# Recognizing an acidic surface on the SRCR domain of M160

An aspartate on an exposed loop, with other carboxylates gathered around it, marks this site on an SRCR domain of human scavenger receptor cysteine-rich type 1 protein M160. Facing it is a helical minibinder of 92 residues. Every structure and outcome here is computed, and none is measured.

Target sequence: LRLVGGSNRCSGRLEVYFQGRWGTVCDDGWNSKAAAVVCSQLDCPSSIIGMGLGNASTGYGKIWLDDVSCDGDESDLWSCRNSGWGNNDCSHSEDVGVICS

Starting binder: SRAERIARRIRELALRPPPDLEAILRAYEELGRERLSKYELRRIFRRVTGSELAARLGLKIARMARDANELDRRMMRIMARRFRRRVLEAAQ

Backbone model:
């Protein structure tokens, strides 16, 4: 996964690579535990975690994950509970952003 | 319903100048404890606010309010300010 459009590699719009394409994640059900998994997976700082796009823009194309529910200790985001790859009722106005600090 | 009463209180609090953000967050935490589906939450907020944009924000805040920590509450405040703007627009 990656964070796109932020001030550094540890901030921005969340994108996940699946089936040869980068796609976004919907913010339905999103909270700080899921954001912590993202920061950990990127080997980014996680002392202070911001949620939101900041200066990043919304994306386009596939929305890969929705209703992501993490315990916080998962090794990767897609191991958290979710609605299945590509299953969502979202638009890109609902794209997840993360700021790892 | 109890959920609808809570949602109406959230709207009332959001319309006050100035809004009491902490009271709004407490009401969202009450609503989050009802553990309603995202579809039920969206329906309730559409009915209460008359705004699809406010309903989308309301459901996200209420779902985030479940087991919210301080980081979650910071984001809830940001979203609650946006919710207020949509409620004010819908009330015109």
């Amino acid at each position: 996964l990656r964070l796109v459009g932020g001030s550094n590699r540890c901030s921005g719009r969340l994108e996940v690579y699946f089936q040869g394409r980068w796609g976004t994640v919907c913010d339905d059900g999103w909270n700080s535990k899921a954001a912590a998994v993202v920061c950990s997976q990127l080997d980014c700082p996680s002392s202070i975690i911001g949620m939101g796009l900041g200066n990043a823009s919304t994306g386009y194309g596939k929305i890969w994950l929705d209703d992501v529910s993490c315990d916080g200790d998962e090794s990767d985001l897609w191991s958290c509970r979710n609605s299945g790859w590509g299953n969502n009722d979202c638009s890109h106005s609902e794209d997840v952003g993360v700021i790892c600090s | 319903s109890r959920a609808e009463r809570i949602a109406r209180r959230i709207r009332e609090l959001a319309l006050r100048p100035p809004p009491d953000l902490e009271a709004i967050l407490r009401a969202y935490e009450e609503l989050g404890r009802e553990r309603l589906s995202k579809y039920e939450l969206r329906r309730i907020f559409r009915r209460v606010t008359g705004s699809e944009l406010a309903a989308r924000l309301g459901l996200k805040i209420a779902r985030m309010a479940r087991d919210a920590n301080e980081l979650d509450r910071r984001m809830m405040r940001i979203m609650a300010r946006r919710f207020r703007r949509r409620v004010l627009e819908a009330a015109q």

That aspartate is the target's Asp28. In the starting design it forms salt bridges with the binder's Lys38 on helix 3 and Arg56 and Lys60 on helix 4. Target Asp27, Asp66, Asp67, Asp89 and Glu94 complete the acidic cluster. Beside it, target Asn31, Ser32 and Met51 meet the end of helix 4, the following loop and helix 5. Each variant is made from, and compared with, the incumbent, meaning the best design so far.

## The margins of the acidic cluster

Variant 1 combines L59Q on helix 4 with R74M and M75N on helix 5, and predicted binding is much stronger. Binder Leu59 only grazes target Asp28, whereas Gln59 hydrogen-bonds to it. Met74 brushes target Ile49, where Arg74 had no lasting contact, and Asn75 rests against target Met51 as the methionine did. Elsewhere, binder Arg42 gains salt bridges with target Asp28 and Asp89, and binder Asp72 settles against target Ser32. An amide plausibly suits a carboxylate better than leucine does, but no single change can take the credit. All three are carried forward.

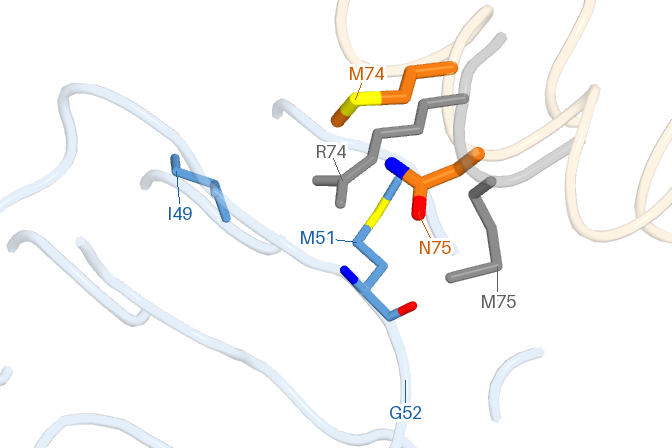
M75N and R74M near target Ile49, Met51 and Gly52, with old side chains in gray, new ones in orange and target residues in blue. Here and below, any dashes link polar atoms that lie close in one sampled model; only those that persist from model to model count as bonds in the text.

Variant 2, with D67E in the loop after helix 4 and E89R on helix 5, ranks higher. The binder's Asp67 makes only glancing contact with target Lys33, while Glu67, one methylene longer, forms a salt bridge with it. Binder position 89 has no steady partner before or after. The added reach is a likely explanation, although a more positive overall charge could also help against an acidic target. Both changes are kept.

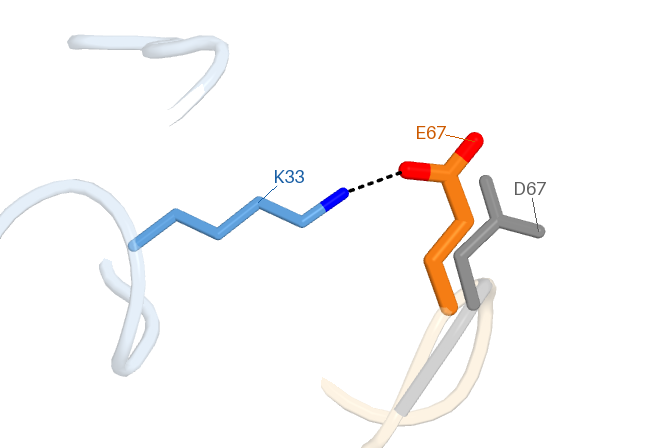
D67E beside target Lys33.

Variant 3 makes R63H on helix 4, and computed binding goes down. Binder Arg63 forms a salt bridge with the target's Asp67; histidine lies against target Gly29 instead, and binder Lys38 also loses its packing against that aspartate. Shorter and mostly neutral, histidine seems a poor substitute for a long cation here. The incumbent stays.

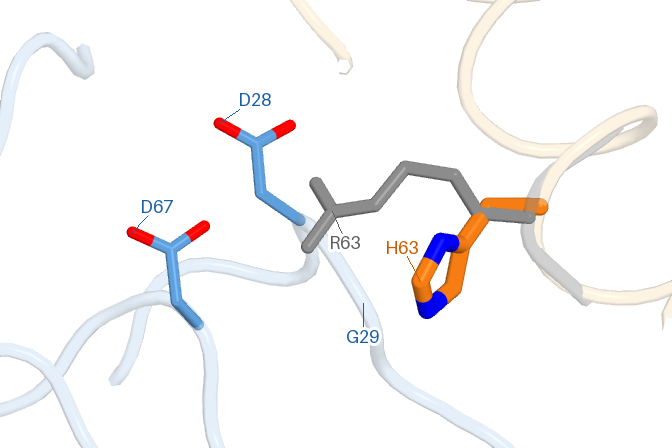
R63H with target Asp28, Gly29 and Asp67.

Variant 4 pairs R42D on helix 3 with Q59N on helix 4 and ranks far lower. In the incumbent, Arg42 pairs with target Asp28 and Asp89, and Gln59 hydrogen-bonds to Asp28. The variant cannot be placed reliably on the target, so its contacts are unknown. Charge reversal beside these aspartates is probably repulsive, and the shorter amide may add to the loss. Neither change is kept.

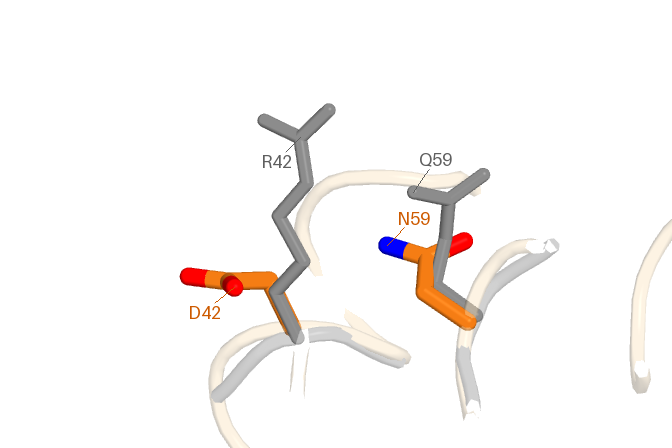
R42D and Q59N, with the old binder laid onto the new pose and no target residue near enough to draw.

## Helix 5 and the helices facing the cluster

Variant 5 introduces L71Y near the start of helix 5, and predicted binding is about the same. Binder Leu71 lies against target Ser32 and Ile49. Tyrosine instead contacts target Ile48 and hydrogen-bonds to the backbone of target Ser47, while binder Tyr39 loses its hydrogen bond to target Asp89. The gains and losses may cancel, and the incumbent retains leucine.

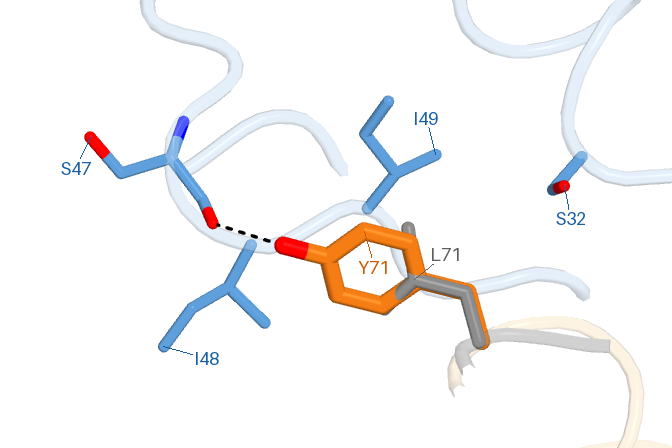
L71Y among target Ser32, Ser47, Ile48 and Ile49.

With Y39H on helix 3 and L71V on helix 5, variant 6 ranks about level with the incumbent. Binder Tyr39 leans on target Asp89 and hydrogen-bonds to it, whereas histidine hardly reaches it. The smaller Val71 still touches target Ser32 but gives up Ile49. The lost contacts appear to contribute little, and the incumbent is unchanged.

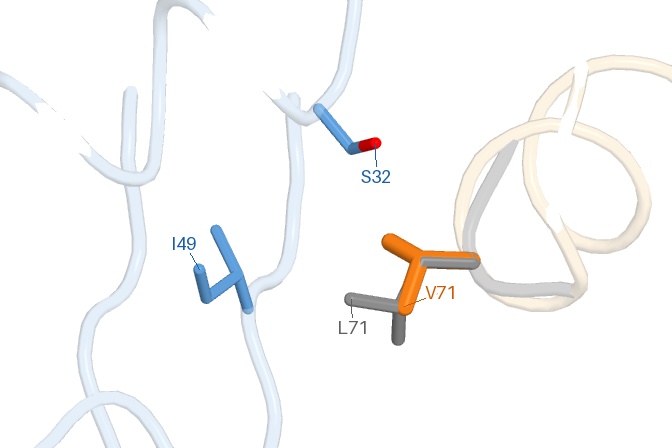
L71V with target Ser32 and Ile49.

Variant 7 carries R42Y on helix 3 and R63N on helix 4, and computed binding goes down sharply. Neutral side chains replace the arginine paired with target Asp28 and Asp89 and the one paired with target Asp67. No dependable arrangement of the complex emerges. Loss of complementary charge is the likely cause, though the share of each position is unknown, and both arginines stay.

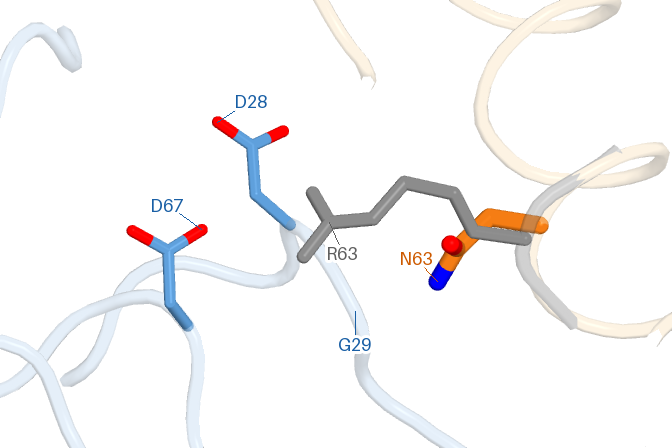
R63N near target Asp28, Gly29 and Asp67.

Variant 8 makes the single change D72Q on helix 5, and predicted binding is much weaker. Binder Asp72 fits against target Ser32, hydrogen-bonding to both its side chain and its backbone. With glutamine, the binder's placement becomes uncertain. A short carboxylate can accept bonds from a hydroxyl and a backbone NH together, a geometry the longer, neutral amide probably fails to reproduce. Asp72 is retained.

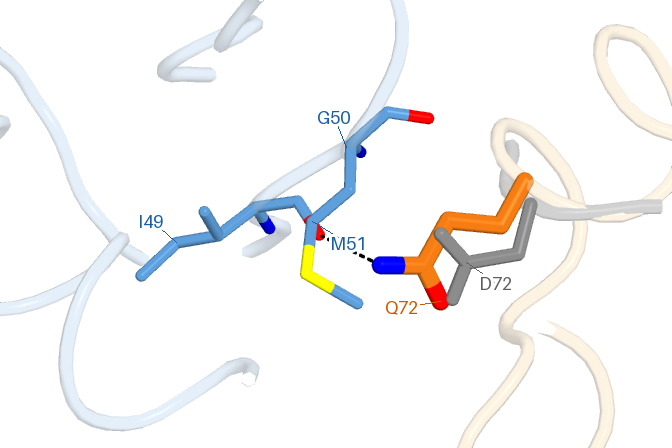
D72Q, with the old binder laid onto the new pose and target Ile49, Gly50 and Met51 drawn.

## The lysines and the end of helix 4

Variant 9, K38N on helix 3, ranks far lower. Binder Lys38 lies along target Asp28 and Asp67 and forms salt bridges with both, as well as with target Asp66 and Asp89. The asparagine variant yields no trustworthy model of the complex. The lysine's length and charge seem to let it sit among carboxylates that a short, neutral side chain cannot satisfy, and it stays.

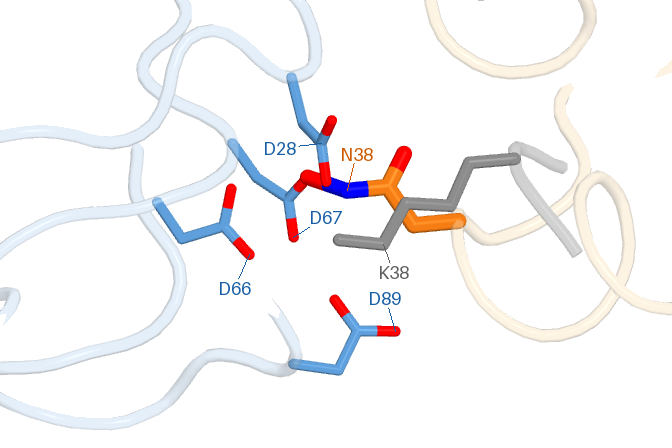
K38N with target Asp28, Asp66, Asp67 and Asp89.

Variant 10 brings together K60H on helix 4, N69I in the loop and D72H on helix 5, and computed binding goes far down. In the incumbent, Lys60 forms salt bridges with target Asp27, Asp28 and Glu94, while Asn69 and Asp72 hydrogen-bond to target Ser32. The new arrangement is too uncertain to read. Since replacing Asp72 alone is already costly in variant 8, the loss cannot be pinned on Lys60. All three changes are dropped.

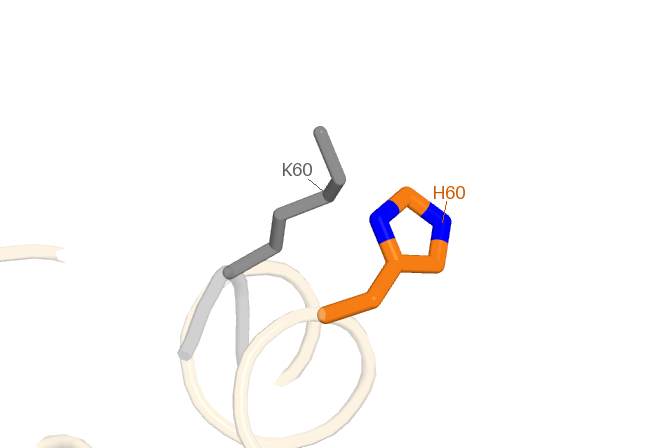
K60H, with the old binder laid onto the new pose and no target residue within drawing distance.

In variant 11, K60R on helix 4 joins E67Y and N69M in the loop, and predicted binding is again much weaker. Arginine preserves the charge facing the acidic cluster but has a broader tip. Tyrosine cannot keep the salt bridge to target Lys33, and methionine lacks the amide that bonds to target Ser32. Without a reliable pose, any of these could be responsible, and the incumbent stands.

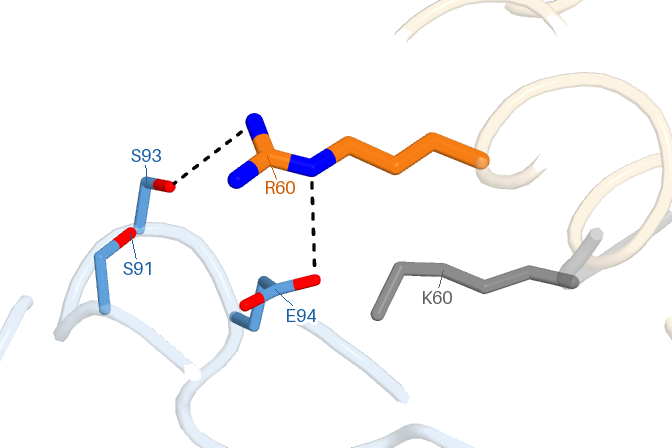
K60R, with the old binder laid onto the new pose and target Ser91, Ser93 and Glu94 drawn.

Variant 12 places M64W near the end of helix 4 and ranks far lower. Binder Met64 nestles against target Asn31 and Met51, but with tryptophan the binder finds no well-defined position. The space probably accommodates a slim, flexible chain better than a rigid indole. Methionine remains.

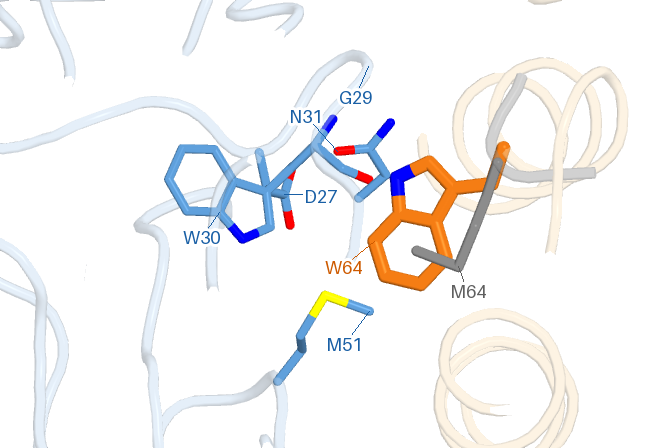
M64W among target Asp27, Gly29, Trp30, Asn31 and Met51.

## The loop facing target Lys33 and the surrounding helices

Variant 13 makes E67R in the loop, and computed binding goes up slightly. The salt bridge with target Lys33 is lost. Binder Arg67 instead hydrogen-bonds to Lys33 through its own backbone, bonds to target Ser69 and the backbone of target Cys70, and forms a salt bridge with target Asp71. Its positive charge lies close to that of Lys33, which may be why the gain is small. This variant becomes the incumbent.

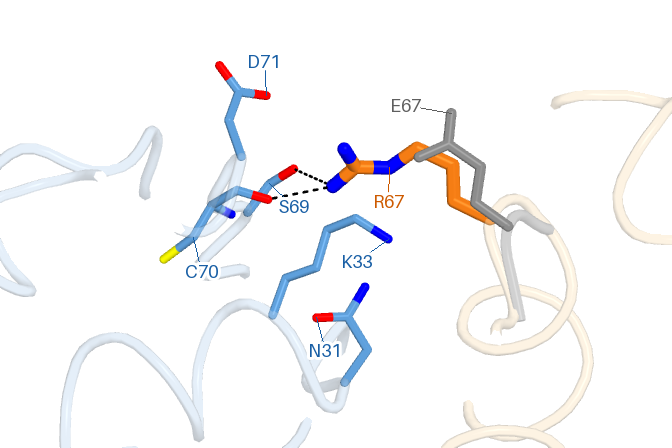
E67R with target Asn31, Lys33, Ser69, Cys70 and Asp71.

Variant 14, R67D, restores the starting loop residue and ranks lower. Aspartate only skims target Lys33 and makes none of the arginine's links to target Ser69, Cys70 and Asp71. Binder Gln59 also loses its hydrogen bond to target Asp28, and binder Asp72 its packing against target Ser32. As glutamate trails arginine only slightly, reach may matter more here than the sign of the charge. Arg67 is kept.

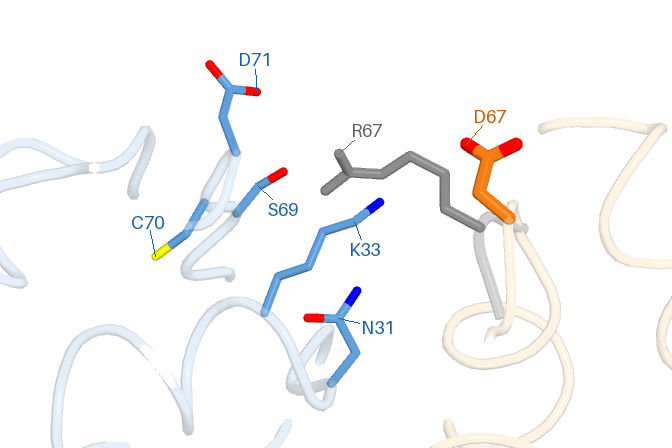
R67D with target Asn31, Lys33, Ser69, Cys70 and Asp71.

Variant 15 combines E12D on helix 1 with R86E on helix 5, and predicted binding is weaker. Neither position has a persistent target contact before or after. Binder Lys60 loses its packing against target Glu94, and binder Arg67 loses both its bond to the target's Cys70 backbone and its closeness to the charge of Lys33. The contacts do not explain how these remote changes act, though a less positive overall charge is one possibility. Neither is adopted.

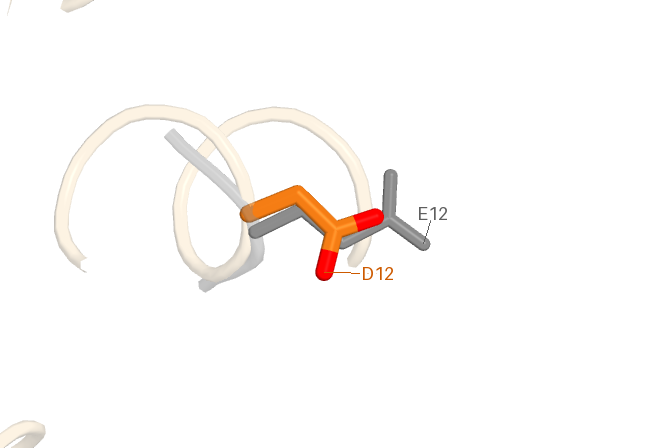
E12D, with no target residue close enough to draw.

With R63H on helix 4 and N75Y on helix 5, computed binding goes down in variant 16. Histidine again trades the salt bridge with target Asp67 for contact with target Gly29, while Tyr75 lies against target Met51 as asparagine did. Binder Met64 loses its contact with Met51, and binder Arg67 its links to target Cys70 and Asp71. Given variant 3, R63H could account for the decline, leaving the tyrosine's effect unresolved. The incumbent holds.

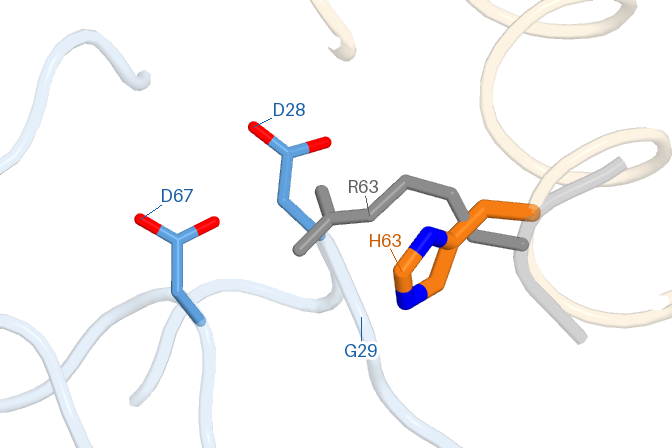
R63H beside target Asp28, Gly29 and Asp67.

Variant 17 carries Q59M on helix 4, R67D in the loop and R81L on helix 5, and it ranks far lower. Binder Met59 merely brushes target Asp28, where glutamine made a hydrogen bond. Binder Asp67 does form a salt bridge with target Lys33 this time, but the arginine's wider network is gone. Binder position 81 has no steady contact either way.

Elsewhere, binder Arg42 loses its salt bridges with target Asp28 and Asp89, and binder Arg56 now rests against target Glu94 without an ion pair. Binder Arg63 gains contact with target Gly29, and binder Asn75 a hydrogen bond to the backbone of target Ile49, but these apparently do not compensate. Poorer charge pairing is a plausible reason, and all three changes are discarded.

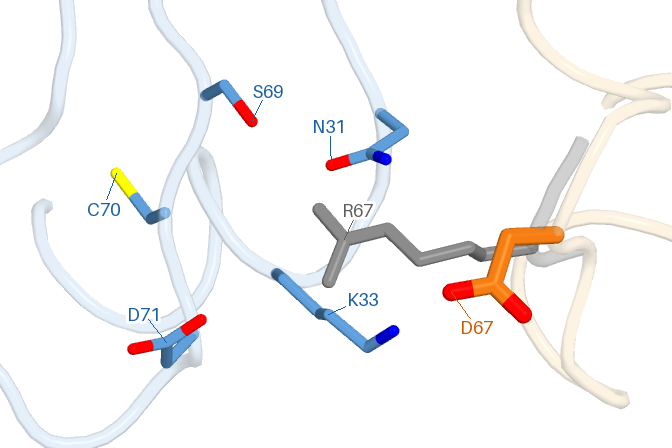
R67D near target Asn31, Lys33, Ser69, Cys70 and Asp71.

Variant 18 makes N69D in the loop, leaving predicted binding essentially unchanged. Asparagine and aspartate have nearly the same shape, and both hydrogen-bond to target Ser32, so an oxygen acceptor seems to serve with or without a charge. The incumbent keeps Asn69.

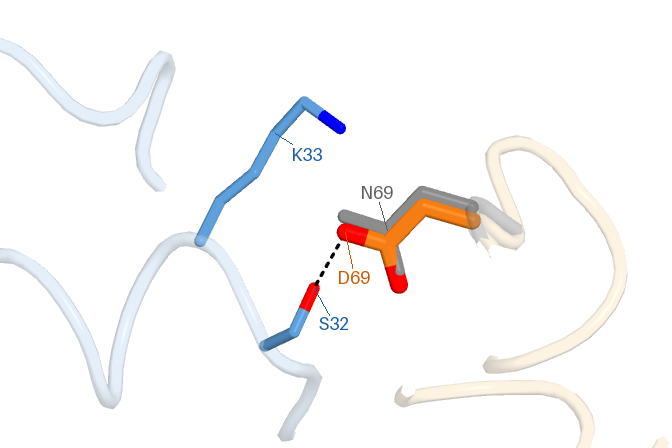
N69D with target Ser32 and Lys33.

## The whole interface

The best design overall is variant 13, which differs from the start by L59Q, D67R, R74M, M75N and E89R. Its predicted binding is much stronger than that of the starting design, and its interface is modelled with confidence.

Final binder: SRAERIARRIRELALRPPPDLEAILRAYEELGRERLSKYELRRIFRRVTGSELAARLGQKIARMARRANELDRMNMRIMARRFRRRVLRAAQ

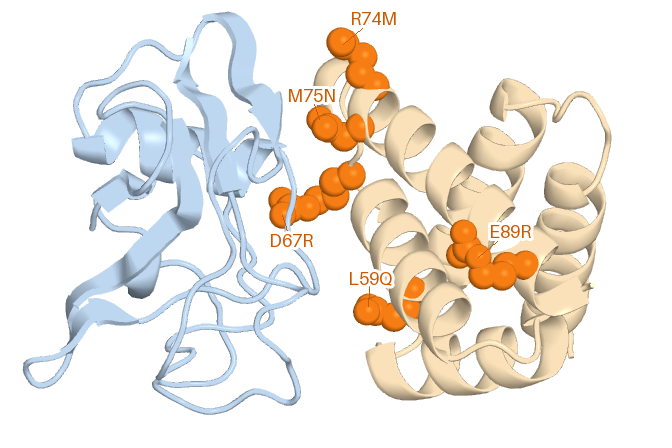
The final complex, with the target in pale blue, the binder in pale orange and the side chains that differ from the start as orange spheres.

The predictions favor long, positive side chains facing the cluster around target Asp28. Single changes support the binder's Lys38 most strongly and Arg63 as well. Binder Arg42 and Lys60 also pair with the cluster, and Gln59 offers it a hydrogen bond, but their value is inferred from combined changes. Binder Arg56 pairs with target Glu94 and is untested.

Beside the cluster, the predictions favor a close fit: aspartate at binder position 72 for target Ser32, and a flexible methionine at 64 against target Asn31 and Met51. Binder position 67 does best with a long charged side chain, arginine slightly ahead of glutamate. The binder's periphery is more permissive, accepting asparagine or aspartate at 69, leucine or tyrosine at 71, and valine at 71 together with histidine at 39.

The changes to avoid, on these predictions, are neutralizing or reversing the charges that face the acidic cluster, putting a bulky ring at binder position 64, shortening 67 to aspartate, and giving up the carboxylate at 72.